Q: What surface of the target does this nanobody cover?

A: It lies over a helix, a neighbouring strand and nearby loops of a PPOX class probable FMN-dependent enzyme from Thermomonosporaceae. Every structure and effect here is predicted, and none is measured.

Q: The target sequence is: MAGESLSDYEHDAVDSVERLREVYGEPNRLVIDKVADRLDATTARFVAASSLVIVGSQGADGRLDVSPRGGPPGFVRVLGERLLAMPDAKGNRRLDTLRNVAETGRVGMLFLVPGRPDTIRVNGRALISMRPELLERMPTEGGRPNAVLLVEPREVFMHCPRALNFSGAWKPEEWLAPGAAPSGGEMLAARMAELGRDLTAAHAEP

The starting nanobody is: QVQLVESGGGLVQAGGSLRLSCAASGSLSNVIGAGWYRQAPGKQRELVAAIFLEGFIMYADSVKGRFTLSRDNAKNTVYLQMNSLKPEDTAVYYCNVATRREYWGQGTQVTVSS

With each chain numbered sequentially, not by an antibody scheme, the first trial is Y59G. Binder Tyr59, in CDR2, only grazes target Ala41. What happens?

A: Predicted affinity falls, and the starting design remains the running best. The variant has no reliable modelled pose, so contacts cannot explain the loss. Glycine may loosen the nanobody's local structure.

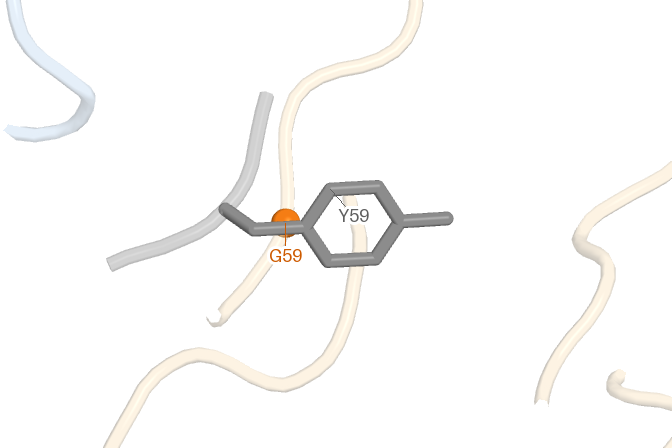
Y59G, with the old side chain gray and the new residue orange; target residues, blue in close-ups, are too distant to appear here. The close-ups each come from a single predicted structure, whose polar contacts are dashed; the text counts only contacts that most of the models share.

Q: Binder Phe56, also in CDR2, rests against target Leu79, Gly80 and Glu81. How does F56M fare?

A: It is predicted to be neutral and is not kept. Methionine touches only Gly80 of those three. Elsewhere, binder Ile32 and Met58 gain contacts while binder Phe52 loses target Val78, so the shifts may balance out.

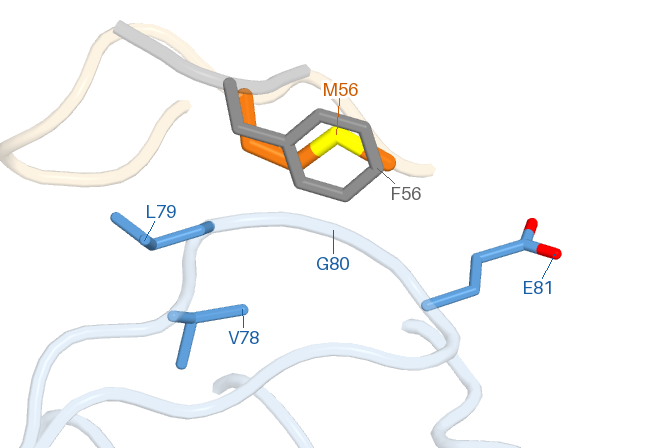
F56M beside target Val78, Leu79, Gly80 and Glu81.

Q: In CDR3, binder Asn96 hydrogen-bonds to target Arg45. What does N96D do?

A: Predicted affinity holds about level, so asparagine stays. Aspartate forms a salt bridge with Arg45, and binder Ile32 reaches target Ala49. The cost of stripping water from a charged group may offset the added attraction.

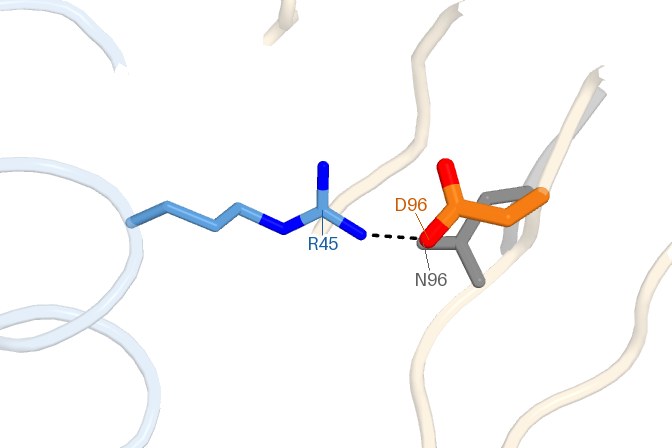
N96D beside target Arg45.

Q: Binder Glu54, in CDR2, lies against target Arg77 and Leu79 and forms salt bridges with target Arg77 and Arg137. What about E54I?

A: The edit is predicted to be strongly deleterious and is dropped. No dependable pose emerges, but a likely cause is that isoleucine cannot pair with either arginine's positive charge.

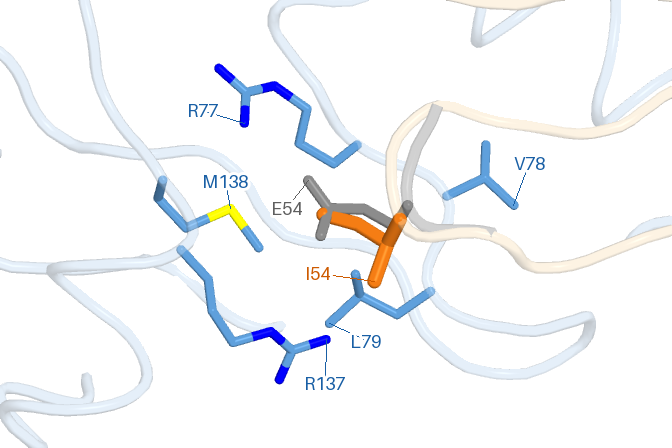
E54I with target Arg77, Leu79, Arg137 and Met138.

Q: Binder Phe52, in CDR2, contacts Ala44, Arg45 and Ala48 on the target helix and Val78 on the strand. What follows from F52V?

A: Predicted affinity falls, and phenylalanine is retained. The variant's placement is uncertain. Valine is probably too short to span helix and strand as the ring does.

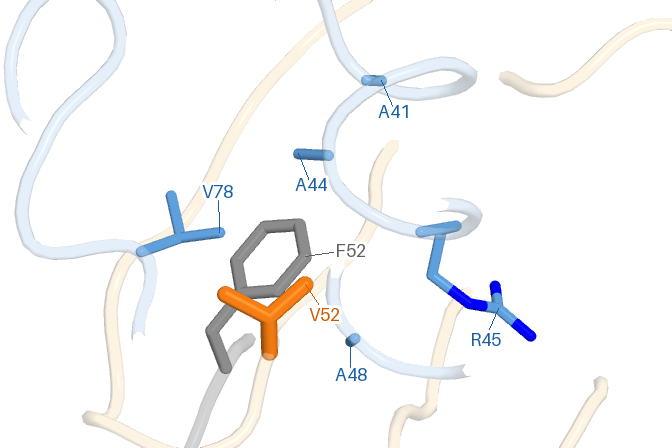
F52V among target Ala41, Ala44, Arg45, Ala48 and Val78.

Q: E54Y returns to binder Glu54, the partner of target Arg77 and Arg137. How does tyrosine do?

A: It is predicted to be deleterious, leaving the running best unchanged. Tyrosine leans on Arg77, but both salt bridges vanish, and binder Phe52 and Leu53 lose contacts. A new salt bridge from binder Lys64 to target Glu81 apparently cannot compensate. Together with E54I, this suggests that the negative charge matters.

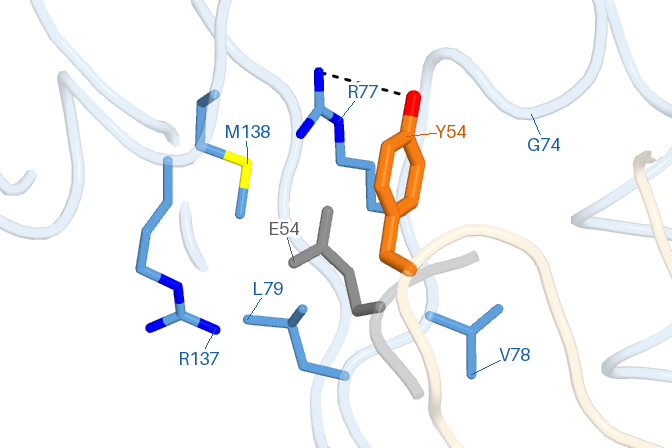
E54Y with target Gly74, Arg77, Leu79 and Arg137.

Q: Binder Gly33, in CDR1, has no consistent contact with the target. What is the effect of G33A?

A: Predicted affinity rises, and this becomes the running best. The added methyl group meets target Arg45, although binder Asn96 loses its hydrogen bond to that residue. The gain may come from packing against the arginine, or from a less flexible backbone.

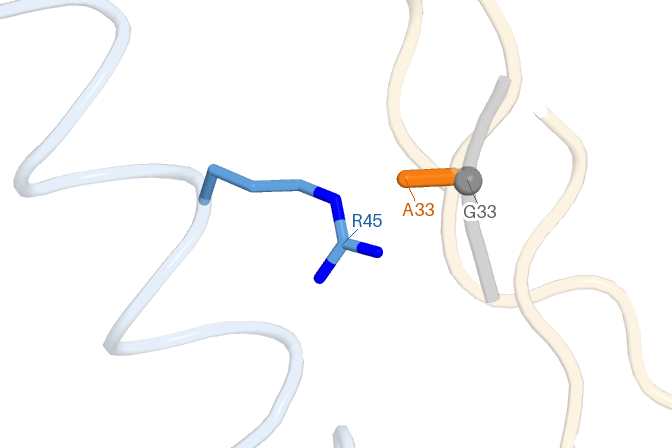
G33A beside target Arg45.

Q: With G33A carried forward, the next trial is A98L. Binder Ala98, in CDR3, just brushes target Arg45. What is the result?

A: The edit is predicted to be beneficial and joins the running best. Leucine settles against target Arg45 and Ala49. Binder Tyr37 gains a hydrogen bond to Arg45, and the one from binder Asn96 returns. The larger side chain plausibly fills space along the helix and steadies the arginine among its polar partners.

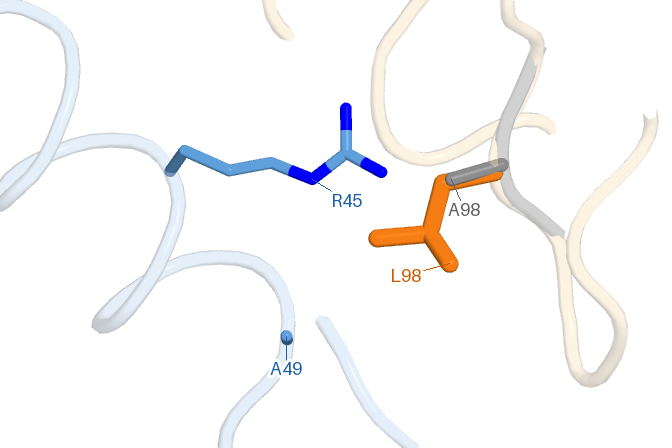
A98L beside target Arg45 and Ala49.

Q: Y59I replaces binder Tyr59, which scarcely reaches target Ala41. Does anything change?

A: Predicted affinity falls, so tyrosine stays. Isoleucine makes the same marginal contact, which leaves the loss unexplained by the interface. Since glycine also fares worse, the aromatic ring may support the nanobody's own structure.

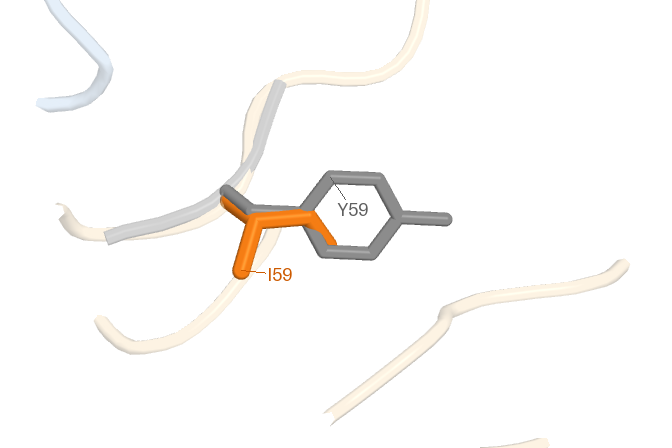
Y59I, with no target residue near enough to be drawn.

Q: Binder Asn96 hydrogen-bonds to target Arg45 in the running best. How does N96L compare?

A: Predicted affinity falls sharply, and the edit is discarded. Leucine touches Arg45 but cannot accept its hydrogen bond. Binder Leu98 also loses Arg45 and binder Arg100 loses target Pro72, though binder Phe56 gains target Val78. Given that aspartate is tolerated, this position seems to need an oxygen facing the arginine.

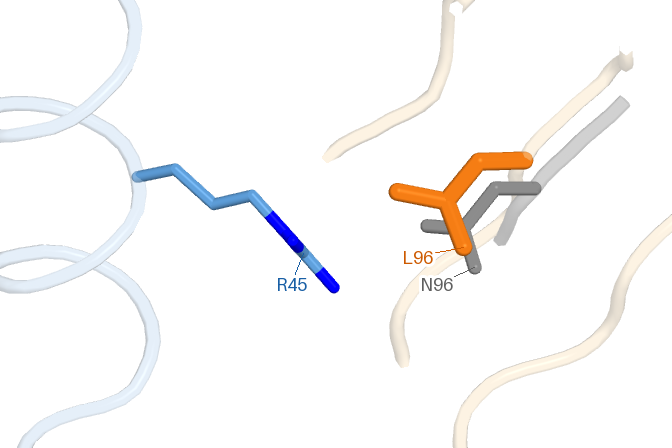
N96L beside target Arg45.

Q: And F56N, where the binder's ring covers target Leu79, Gly80 and Glu81?

A: That is predicted to be neutral, so the running best keeps phenylalanine. Asparagine retains the Leu79 contact, and binder Met58 picks up target Ala44. With methionine also tolerated at position 56, the ring appears dispensable.

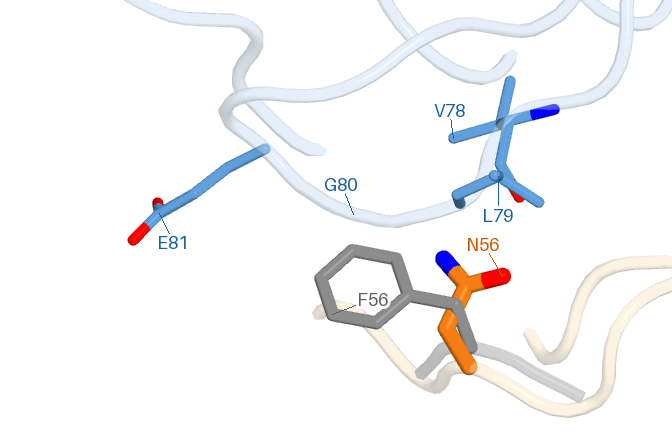
F56N beside target Val78, Leu79, Gly80 and Glu81.

Q: Binder Met58, in CDR2, lies along target Asp40, Ala41 and Glu81. What comes of M58N?

A: A large fall in predicted affinity keeps it out of the running best. Asparagine holds only the Ala41 contact, while binder Phe56 gains target Val78. A shorter, polar side chain probably covers this patch near the start of the helix less well.

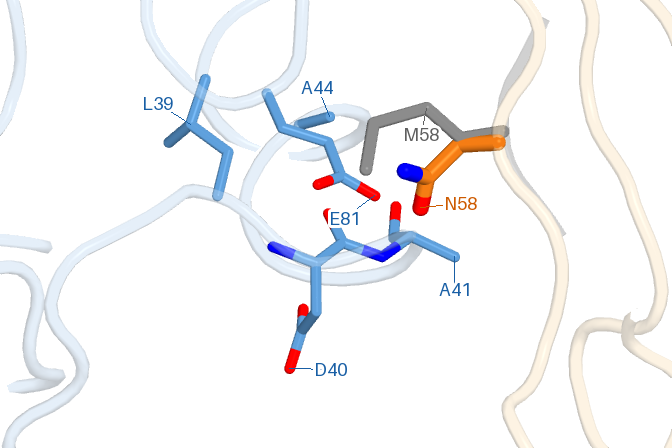
M58N among target Leu39, Asp40, Ala41, Ala44 and Glu81.

Q: In CDR1, binder Ile32 touches target Ala48, Pro73 and Gly74. What does I32A bring?

A: Predicted affinity rises, and the edit is carried forward with G33A and A98L. Alanine touches only Pro73, but contacts appear elsewhere: binder Leu47 with target Arg45, binder Glu54 with target Met138, and binder Phe56 with target Val78. Removing bulk may let the rest of the nanobody sit closer.

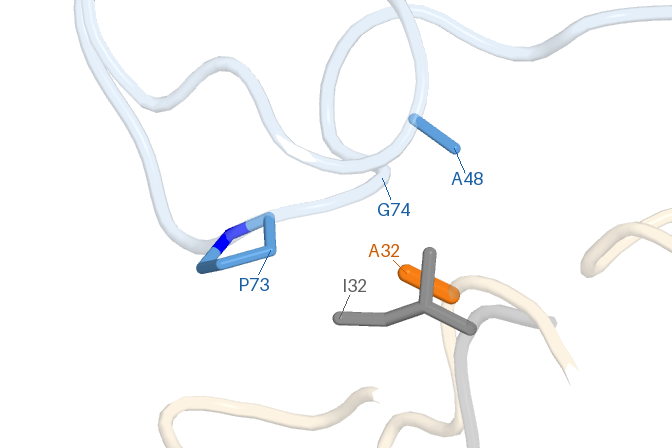
I32A beside target Ala48, Pro73 and Gly74.

Q: Binder Met58 now contacts target Asp40 and Ala41. How does M58Q turn out?

A: It is predicted to be deleterious and is not adopted. Glutamine keeps both contacts and adds a hydrogen bond to the backbone of target Leu39, so contacts alone do not explain the result. Both amides lose to methionine, which suggests a preference for a nonpolar side chain, with glutamine's length perhaps softening the loss.

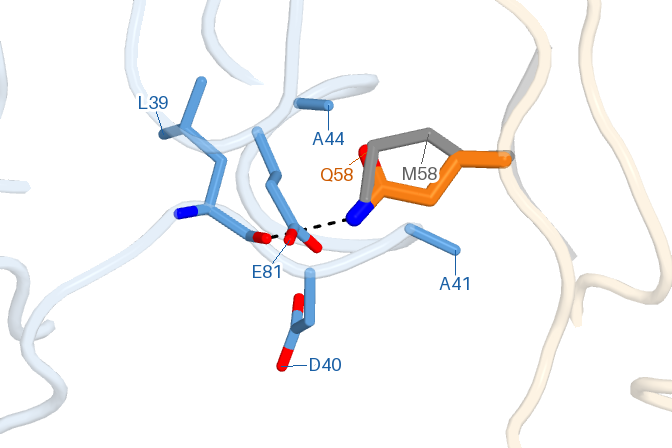
M58Q among target Leu39, Asp40, Ala41, Ala44 and Glu81.

Q: Binder Phe52 still sits against target Ala44, Arg45, Ala48 and Val78. What happens with F52R?

A: Predicted affinity falls steeply, and the running best stands. There is no trustworthy pose, but arginine would presumably bring a positive charge into a largely nonpolar site next to target Arg45.

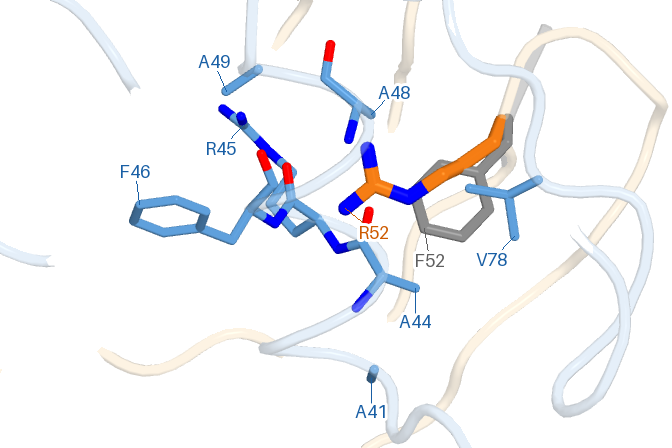
F52R laid onto the earlier design's pose, with target Ala44, Arg45, Ala48 and Val78 among the residues shown.

Q: Which design is best overall?

A: The one carrying I32A, G33A and A98L, whose predicted affinity is far above that of the start and whose interface is modelled with confidence.

Its sequence is: QVQLVESGGGLVQAGGSLRLSCAASGSLSNVAAAGWYRQAPGKQRELVAAIFLEGFIMYADSVKGRFTLSRDNAKNTVYLQMNSLKPEDTAVYYCNVLTRREYWGQGTQVTVSS

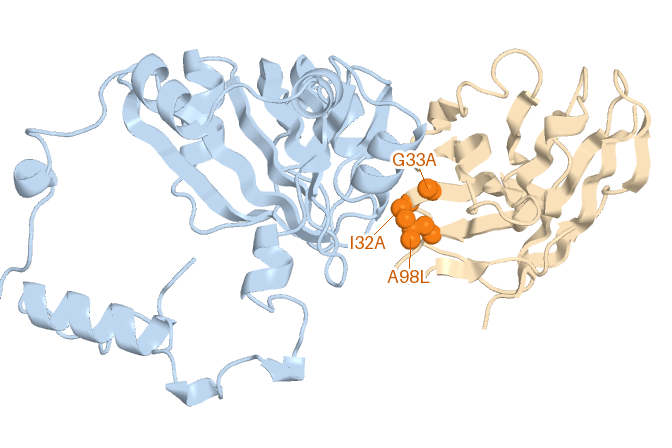
The whole final complex, with the target pale blue, the binder pale orange and the side chains that differ from the start as orange spheres.

Q: What does this target want from a binder?

A: The predictions favor surrounding target Arg45 with both packing and polar partners. Binder Ala33, Leu47, Phe52 and Leu98 lie against it, Tyr37 and Asn96 hydrogen-bond to it, and Glu102 supplies a salt bridge. At binder position 96, asparagine or aspartate serves.

In the binder's CDR2, they favor a large nonpolar ring at 52, a negative charge at 54 for target Arg77 and Arg137, and a long nonpolar side chain at 58. Position 56 is tolerant, whereas Tyr59 is worth keeping despite its slight contact. In CDR1, small alanine is preferred to isoleucine at 32.

They disfavor shrinking or adding positive charge at binder position 52, removing the charge at 54, placing an amide at 58, and making 96 nonpolar.